# Shaping a minibinder for an MmcQ-like protein

The target, an MmcQ-like protein: MCLHQIAVQTTLTLSETSCSQPFGEGCDVYKVLDKVFMLQFHLQGKAAINLKVEPEHGDMLRDIYPYIRAGWHMNKRHWITVFEDDGLDKSLVQDLVINSYELVVSKLPKVKRQRLELLQQIK

The starting binder, 90 residues long: SKRKKRLIRQLRKLMKENKEVLKSILKKADYDGLESMGEDAEDLSEEEQEIDEFETIANIAARLADYGQLNEEQIKFYNKYKSIVDELLQ

Structure prediction before any mutation:
């Protein structure tokens, strides 16, 4: 199962997500409500995704995993790029997608957060 | 710092002189829907918010350029703008 398949399958379990292509074909931008939490694209022939992270967590990930870099065309403190790799761990990718979603949700107004939490429990 | 303030002034001037080109770039990307790609504004000082906005615009334009969405005039502006932003963020 490839990087993009894992990320999409994980996103399908999350409430109130949408996908659009504001940069044109080849870059999928995923939002929870109106806030971006993931981009999917290719870089130099490799599948890649951008995800939001806490800065200290991003530092650790980049130290541990050679296929994780600072966010391509994103804020380098708060975003990482995960590249397709033969050693890709499915559970790590699932966790990072969920974490990005949860970080974005955590910055939403309280009413919206509470509604999303309820919707996620019903799912 | 003096260097940071000089670079901010350069960016403001460049944006002012190229207002219509900048608007055309941001319109292509539906900028209002993408502004969340940067830092959360509530955690930032006024200066940090302005720097974050410069970086966000540069990132949006860079991605548009990667996908062949910028014309020659827009690319010329983007190259100058990104050069200053890159120096500012060092």
């Amino acid at each position: 199962m490839c990087l993009h398949q894992i990320a999409v399958q994980t996103t399908l379990t999350l409430s109130e997500t949408s996908c659009s292509q504001p940069f044109g074909e080849g870059c999928d931008v995923y939002k929870v409500l109106d806030k971006v939490f993931m981009l999917q694209f290719h870089l130099q022939g490799k599948a890649a995704i951008n995800l939001k992270v806490e800065p200290e967590h991003g530092d650790m990930l980049r130290d541990i995993y050679p296929y994780i870099r600072a966010g391509w065309h994103m804020n380098k403190r708060h975003w990482i790029t995960v590249f397709e790799d033969d050693g890709l761990d499915k559970s790590l990718v699932q966790d990072l997608v969920i974490n990005s979603y949860e970080l974005v949700v955590s910055k939403l107004p309280k009413v919206k957060r509470q509604r999303l939490e309820l919707l996620q429990q019903i799912k | 710092s003096k260097r940071k303030k000089r670079l901010i002034r350069q960016l403001r001037k460049l944006m002012k002189e190229n207002k219509e080109v900048l608007k055309s770039i941001l319109k292509k990307a539906d900028y209002d829907g993408l502004e969340s790609m940067g830092e959360d504004a509530e955690d930032l000082s006024e200066e940090e918010q302005e720097i974050d906005e410069f970086e966000t615009i540069a990132n949006i334009a860079a991605r548009l350029a990667d996908y062949g969405q910028l014309n020659e005039e827009q690319i010329k502006f983007y190259n100058k703008y990104k050069s200053i932003v890159d120096e500012l963020l060092q």

The site is mostly loops and strands. Target Phe23, Cys27, Leu39, Trp72 and His73 offer a largely nonpolar patch, while target Lys31, Lys35, Lys52, Asn75 and His78 offer charged and polar partners. The binder meets them mainly with helices 2 and 3 and the loop between.

All structures here are computed, and every verdict on binding is a prediction drawn from them rather than a measurement. Each mutant is made from the template, the best design so far, and compared with it. Residues belong to the binder unless marked as the target's.

## 1. Positions 23, 53 and 63

Arg63, on helix 3, lies against target Phe23, Cys27, Leu39 and His73 and hydrogen-bonds to the backbone of target Trp72. Lys23 and Glu53 make no lasting contact. What happens to predicted binding with leucine in place of Lys23, arginine in place of Glu53 and phenylalanine in place of Arg63?

It improves, and this mutant becomes the template. Phe63 keeps those neighbors and trades the hydrogen bond for packing against target Trp72. An aromatic ring probably suits this patch better than a charge, though the other substitutions, still out of contact, may contribute.

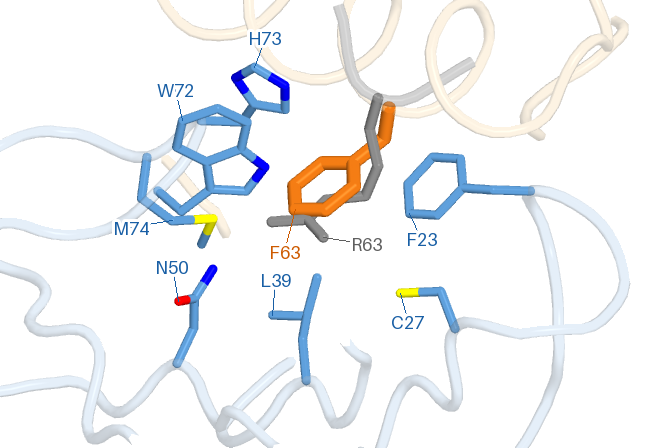
Phenylalanine (orange, new) in place of Arg63 (gray, old), with target residues including Phe23, Leu39 and Trp72 in blue. Here and below, any dashes link polar atoms that lie close in one sampled model; a bond that most other predictions lack is treated as absent in the text.

## 2. Position 62

Ala62 rests against target His73. Is a mutant with threonine in place of Ala62 predicted to be a stronger binder than the template, or a weaker one?

A weaker one. Thr62 still touches the histidine, but Phe63 and Asp66 lose their contacts with target Trp72. The branched side chain may crowd its neighbors out of position.

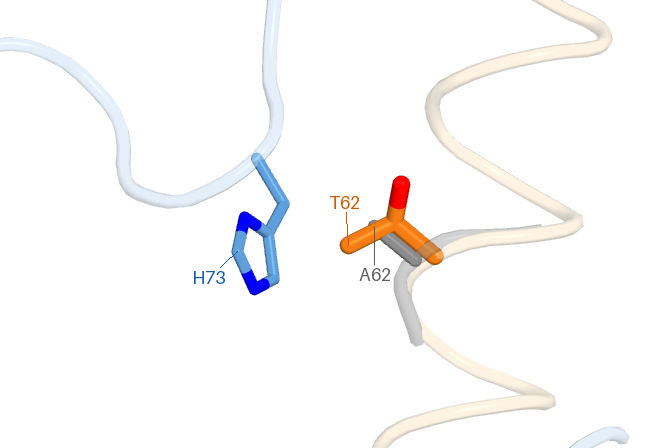
Threonine in place of Ala62, beside target His73.

## 3. Positions 60 and 64

Ile60 grazes target Phe23, and Leu64 packs against it. Do valine in place of Ile60 and lysine in place of Leu64 weaken predicted binding?

No, it is about equivalent, and the template stays. Both new residues contact that ring, with lysine's hydrocarbon stem plausibly standing in for leucine.

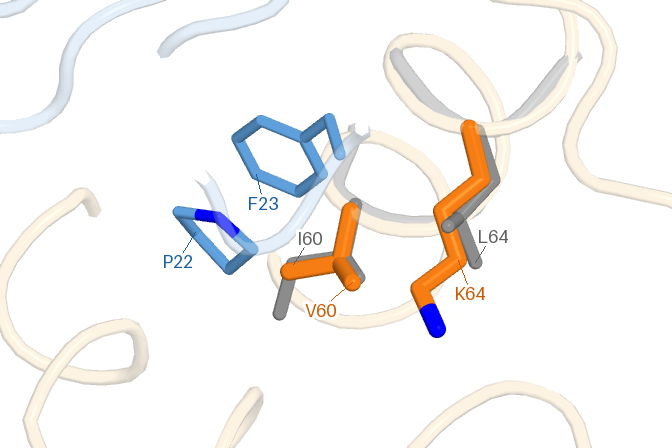
Valine in place of Ile60 and lysine in place of Leu64, near target Pro22 and Phe23.

## 4. Positions 59 and 60

Asn59 sits against target His73 and Met74, while Ile60 skims target Phe23. How does modelled binding respond to methionine in place of Asn59 and phenylalanine in place of Ile60?

It falls sharply. Both residues keep the same partners, so the contacts do not explain the loss. Extra bulk at either position may be hard to accommodate.

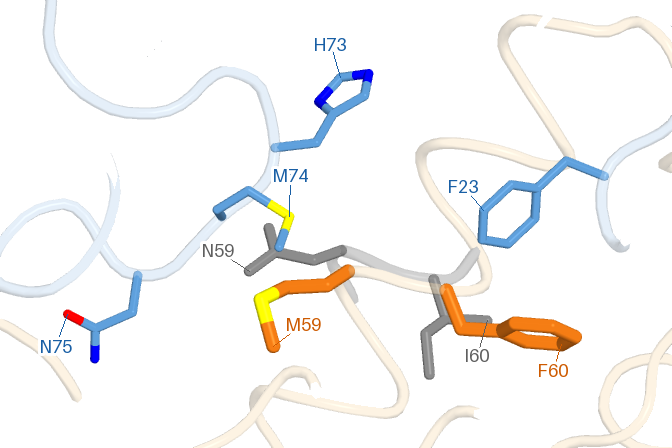
Methionine in place of Asn59 and phenylalanine in place of Ile60, with target Phe23, His73 and Met74.

## 5. Position 28

Lys28, on helix 1, only brushes target Pro22. With glutamate in place of Lys28, is the expected binding stronger or weaker?

Neither; it is about the same, and lysine stays. Glu28 makes the same faint contact, suggesting that charge matters little here.

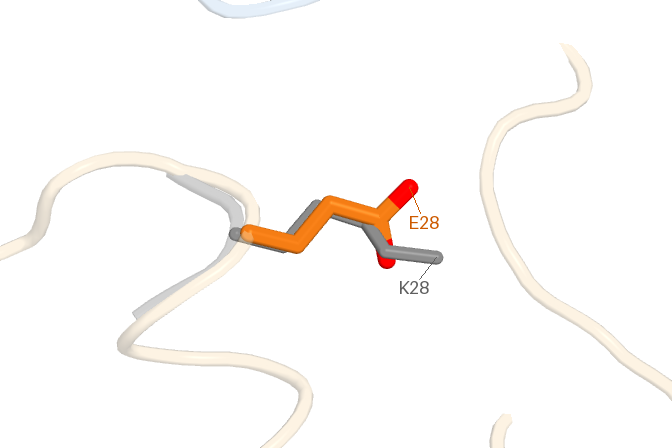
Glutamate in place of Lys28, with no target residue close enough to show.

## 6. Positions 33 and 35

On helix 2, the backbone of Gly33 hydrogen-bonds to target Lys31, and Glu35 has no regular partner. Do serine in place of Gly33 and lysine in place of Glu35 weaken computed binding?

They strengthen it, in fact, and both join the template. Ser33 hydrogen-bonds to target Lys31, while binder Lys35 stays out of contact. The new hydroxyl may help, as may replacing a flexible glycine in a helix, but neither substitution is tested alone.

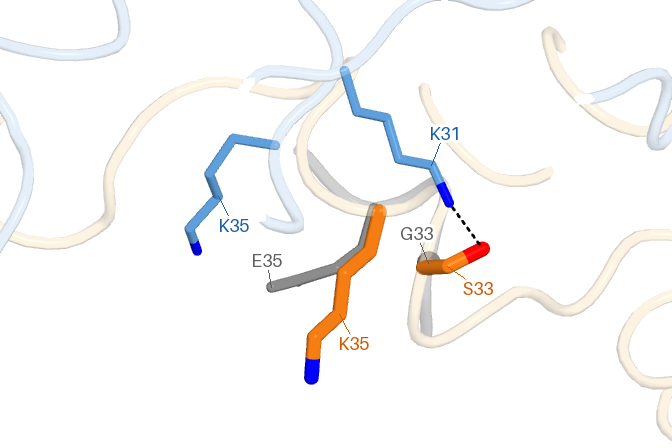
Serine in place of Gly33 and lysine in place of Glu35, with the target's Lys31 and Lys35.

## 7. Position 62

The methyl group of Ala62 meets target His73. What does tyrosine in place of Ala62 do to predicted binding?

It impairs it. Tyr62 touches target Trp72 and His73 and hydrogen-bonds to the former, but Asp66 loses its hydrogen bonds to both, and Phe63 leaves target Cys27. The large ring seems to displace more useful contacts than it adds.

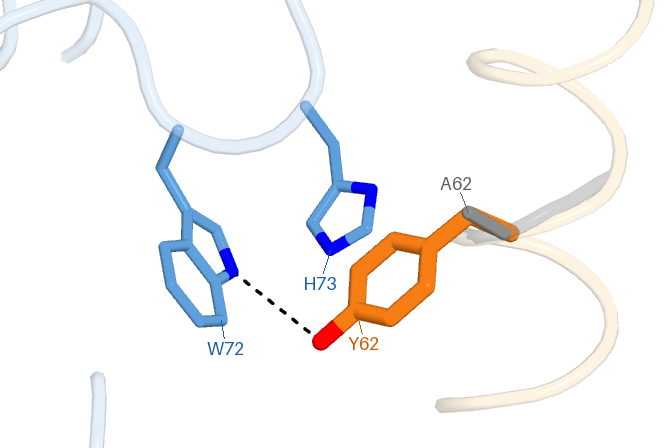
Tyrosine in place of Ala62, beside target Trp72 and His73.

## 8. Position 54

Phe54, on helix 3, has no persistent contact with the target. Does leucine in place of Phe54 give a stronger or a weaker predicted binder?

Neither, so the template is unchanged. Leu54 is also out of contact, and one hydrophobic residue presumably serves about as well as the other.

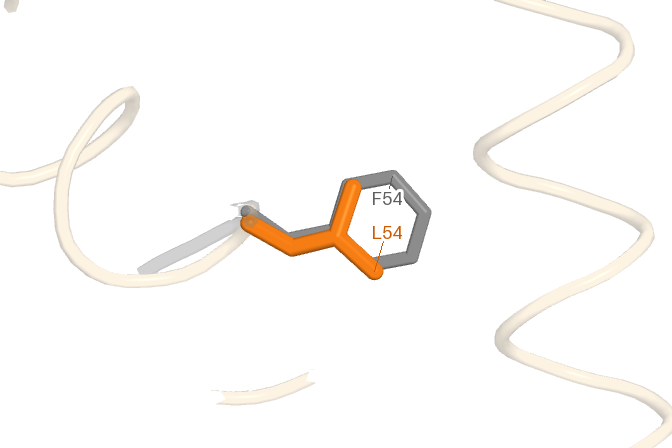
Leucine in place of Phe54, with no target residue near enough to draw.

## 9. Position 40

Asp40, in the loop after helix 2, leans on target Lys107. Does asparagine in place of Asp40 weaken modelled binding?

No, it strengthens it, and Asn40 is carried forward. It nestles against target Lys52 and His78 and hydrogen-bonds to target Trp79. Nearby, Glu39 trades target His78 for a salt bridge with target Lys35, and Met37 reaches target Phe23. The neutral amide, which both donates and accepts hydrogen bonds, probably lets the loop settle more favorably.

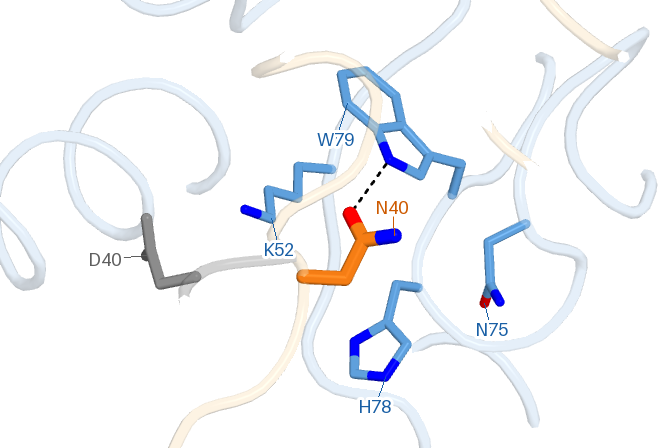
Asparagine in place of Asp40, with the old binder laid onto the new pose near target Lys52, His78 and Trp79.

## 10. Positions 33, 53 and 63

The backbone of Ser33 bonds to target Lys31, Arg53 has no steady partner, and Phe63 contacts target Phe23, Cys27, Leu39, Phe41, Trp72 and His73. How does predicted binding fare with glycine in place of Ser33, glutamate in place of Arg53 and arginine in place of Phe63?

It drops greatly. Arg63 regains its hydrogen bond but does not pack against target Cys27 or Trp72, and Asn40 loses target Lys52 and Trp79. This fits a preference for phenylalanine at 63, although the three reversions cannot be separated.

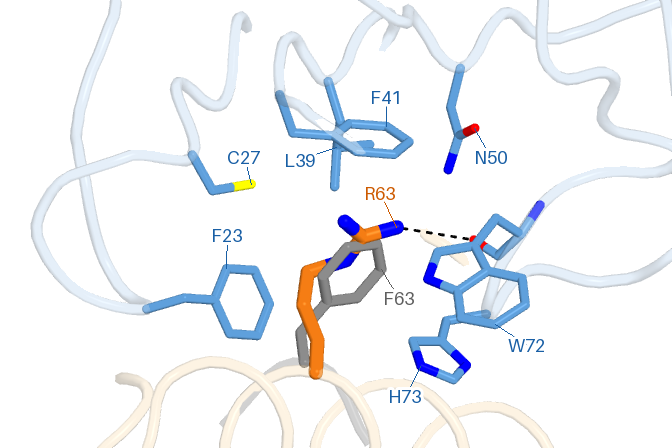
Arginine in place of Phe63, among target Phe23, Leu39, Phe41 and Trp72.

## 11. Position 60

Ile60 lies just within reach of target Phe23. Is computed binding stronger or weaker with valine in place of Ile60 alone?

Neither; it is about equal, and isoleucine stays. Val60 grazes the same ring, although Met37 loses touch with it. Isoleucine's extra carbon appears dispensable.

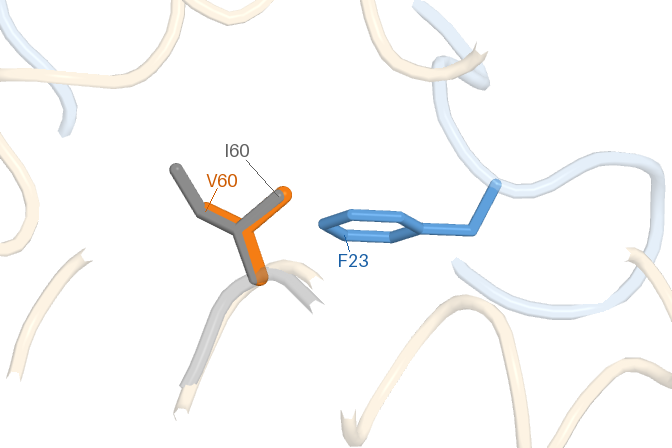
Valine in place of Ile60, near target Phe23.

## 12. Position 62

Ala62 still adjoins target His73. Is leucine in place of Ala62 expected to make a weaker binder?

Yes, a weaker one. Leu62 keeps the histidine contact and the Glu39 backbone gains a bond to target Lys52, but Met37 leaves target Phe23. With threonine, tyrosine and leucine all falling short, size seems a likelier limit than polarity.

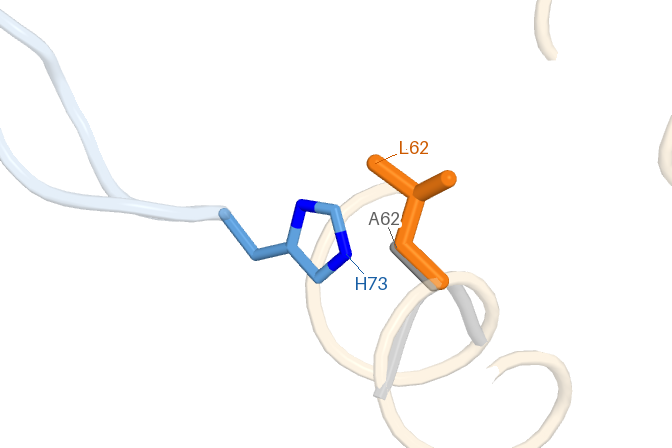
Leucine in place of Ala62, beside target His73.

## 13. Positions 34, 37 and 63

Leu34 covers target Pro22 and Phe23. Met37 touches target Phe23, Val36 and Met74, with a backbone bond to target Trp79, and Phe63 occupies the nonpolar patch. What becomes of predicted binding with arginine in place of both Leu34 and Met37, and valine in place of Phe63?

It is severely impaired. The modelled pose is too uncertain for new contacts to be read. Adding charges against nonpolar surface while shrinking the aromatic side chain plausibly dismantles the interface's core.

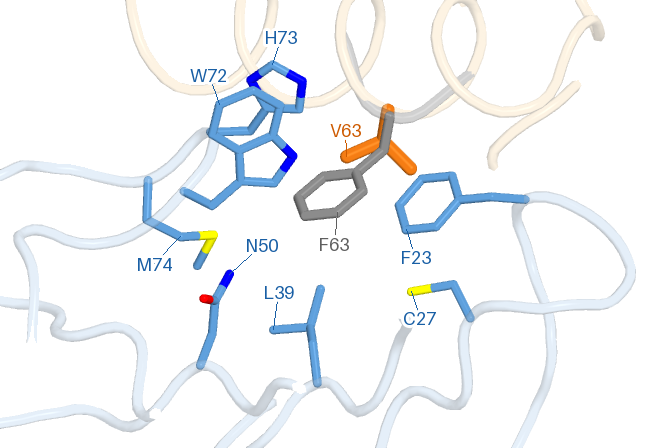
Valine in place of Phe63, with the mutant laid onto the template's pose near target Phe23, Leu39 and Trp72.

## 14. Position 29

Ala29, on helix 1, lightly touches target Pro22 and Phe23. Does leucine in place of Ala29 make modelled binding stronger or weaker?

Weaker. Although larger, Leu29 finds no stable contact, while Ser33 gains a hydrogen bond to target Lys31. These small changes leave the decline unexplained.

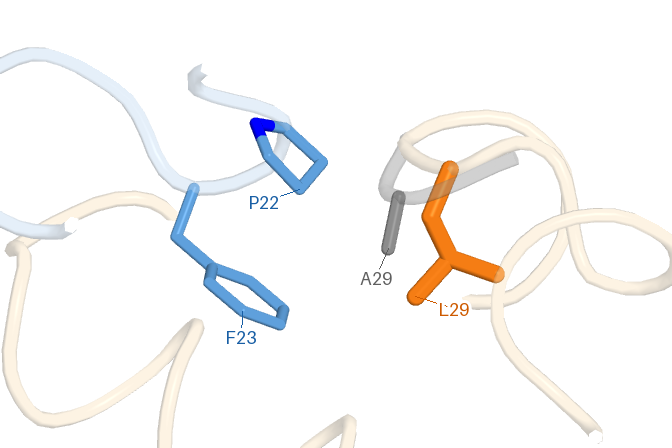
Leucine in place of Ala29, near target Pro22 and Phe23.

## 15. Positions 40 and 63

Asn40 engages target Lys52, His78 and Trp79, and Phe63 spans the nonpolar patch. Do arginine in place of Asn40 and tyrosine in place of Phe63 weaken predicted binding?

Yes, they do. Of its old partners, position 40 keeps only target His78, and its charge now approaches target Arg77. Tyr63 hydrogen-bonds to target Asn50 and the backbone of target Trp72 but loses target Phe41. Repulsion, the cost of burying a hydroxyl, or both may outweigh the new bonds.

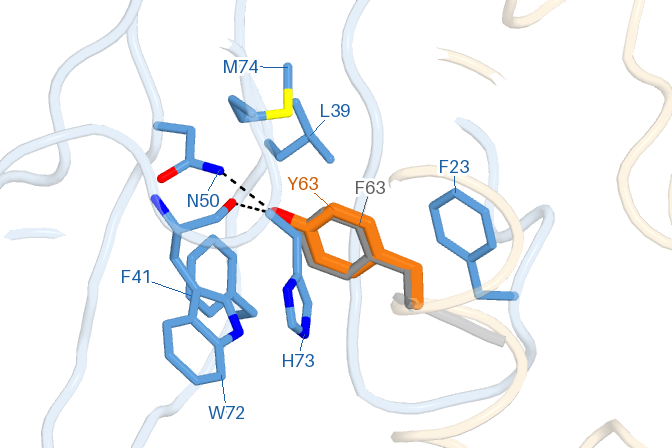
Tyrosine in place of Phe63, with target Phe41, Asn50 and Trp72.

## 16. Positions 28, 33 and 60

Lys28 and Ile60 graze target Pro22 and Phe23 respectively, and the Ser33 backbone bonds to target Lys31. How does computed binding change with leucine in place of Lys28 and glutamate in place of both Ser33 and Ile60?

It declines steeply. Leu28 remains marginal and Glu33 forms a salt bridge with target Lys31, but Glu60 presses against target Phe23, and Met37 loses its bond to target Trp79. A carboxylate against a nonpolar ring is one likely cost.

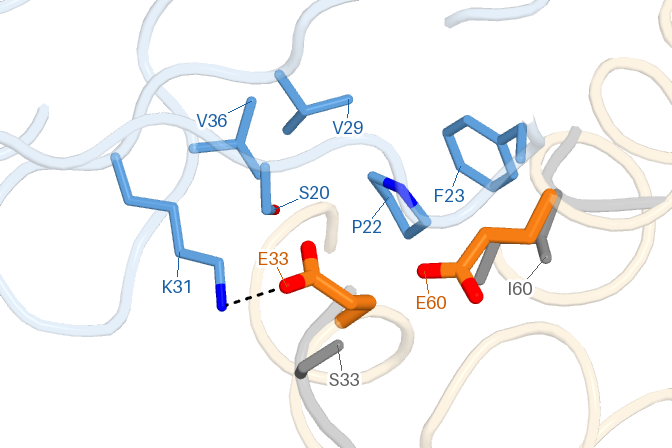
Glutamate in place of both Ser33 and Ile60, with target Pro22, Phe23 and Lys31.

## 17. Positions 36 and 67

Ser36 touches target Lys35 and hydrogen-bonds to the backbone of target Val36. Tyr67 lies across target Phe23, Gly26 and Cys27. With valine in place of Ser36 and serine in place of Tyr67, is predicted binding stronger or weaker?

Much weaker. The new valine contacts the target strand but has no hydroxyl for that bond. Ser67 bonds to the backbone of target Phe23, yet the ring's broad packing is gone. Either loss could be responsible.

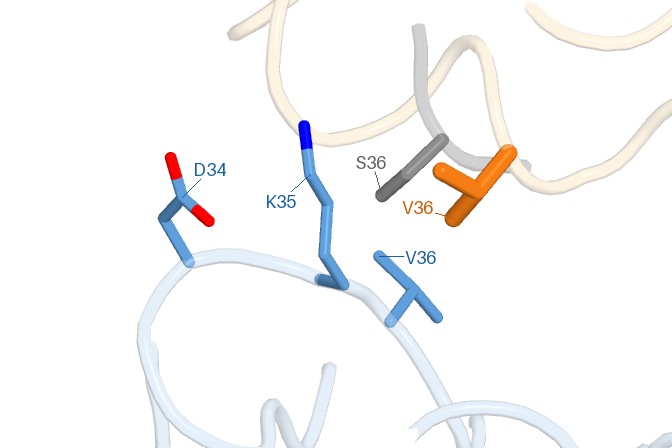
Valine in place of Ser36, beside target Asp34, Lys35 and Val36.

## 18. Positions 40 and 55

Asn40 sits against target Lys52 and His78 and bonds to target Trp79, while Glu55 hydrogen-bonds to target Asn75. Do tyrosine in place of Asn40 and phenylalanine in place of Glu55 weaken expected binding?

Yes, greatly. Tyr40 rests on target Asn75 and His78, Phe55 finds no steady partner, and both hydrogen bonds disappear. Aromatic bulk seems a poor exchange for polar pairing here.

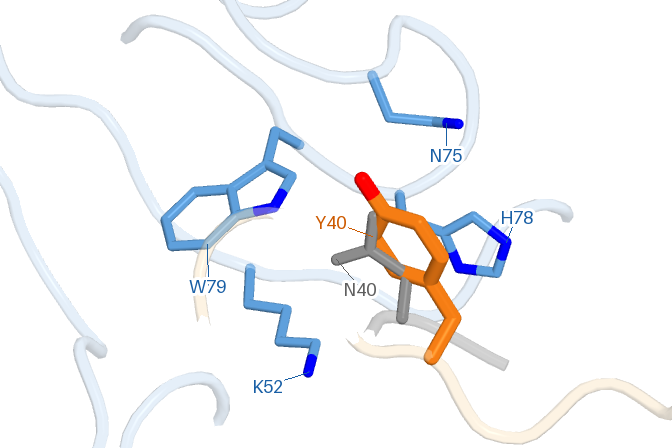
Tyrosine in place of Asn40, with target Lys52, Asn75, His78 and Trp79.

## What this target wants from a binder

The best design is mutant 9, predicted to bind far better than the start. It carries Leu23, Ser33, Lys35, Asn40, Arg53 and Phe63.

Its sequence: SKRKKRLIRQLRKLMKENKEVLLSILKKADYDSLKSMGENAEDLSEEEQEIDRFETIANIAAFLADYGQLNEEQIKFYNKYKSIVDELLQ

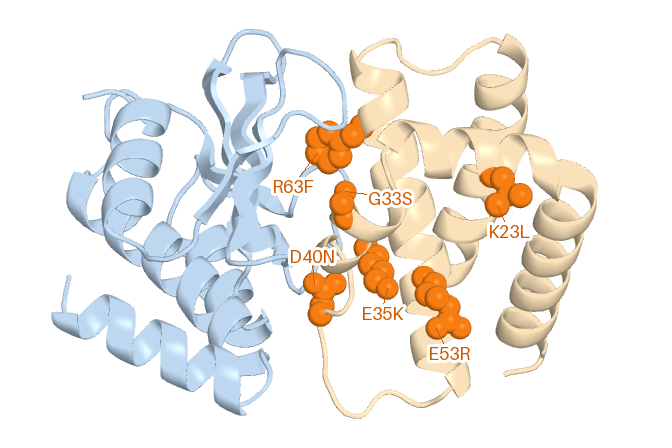
The final complex, with the target in pale blue, the binder in pale orange and side chains that differ from the start as orange spheres.

The predictions favor a hydrophobic center, with phenylalanine at 63 against target Leu39, Phe41 and Trp72, and Leu34, Met37 and Tyr67 gathered around target Phe23. Beside target His73, they favor a small alanine at 62, which appears to leave room for Asp66 to form its hydrogen bonds.

Around this center, they favor polar partners. The clearest case is asparagine at 40, bonded to target Trp79. Support for Ser33, Ser36 and Glu55, as for the hydrophobic center, comes from combined substitutions.

The predictions tolerate glutamate at 28, leucine at 54 and valine at 60, with or without lysine at 64. They disfavor larger residues at 62 and leucine at 29. Judging from combined mutants, they also discourage bulky residues at 40, phenylalanine or glutamate at 60, and arginine at 34, 37 or 63.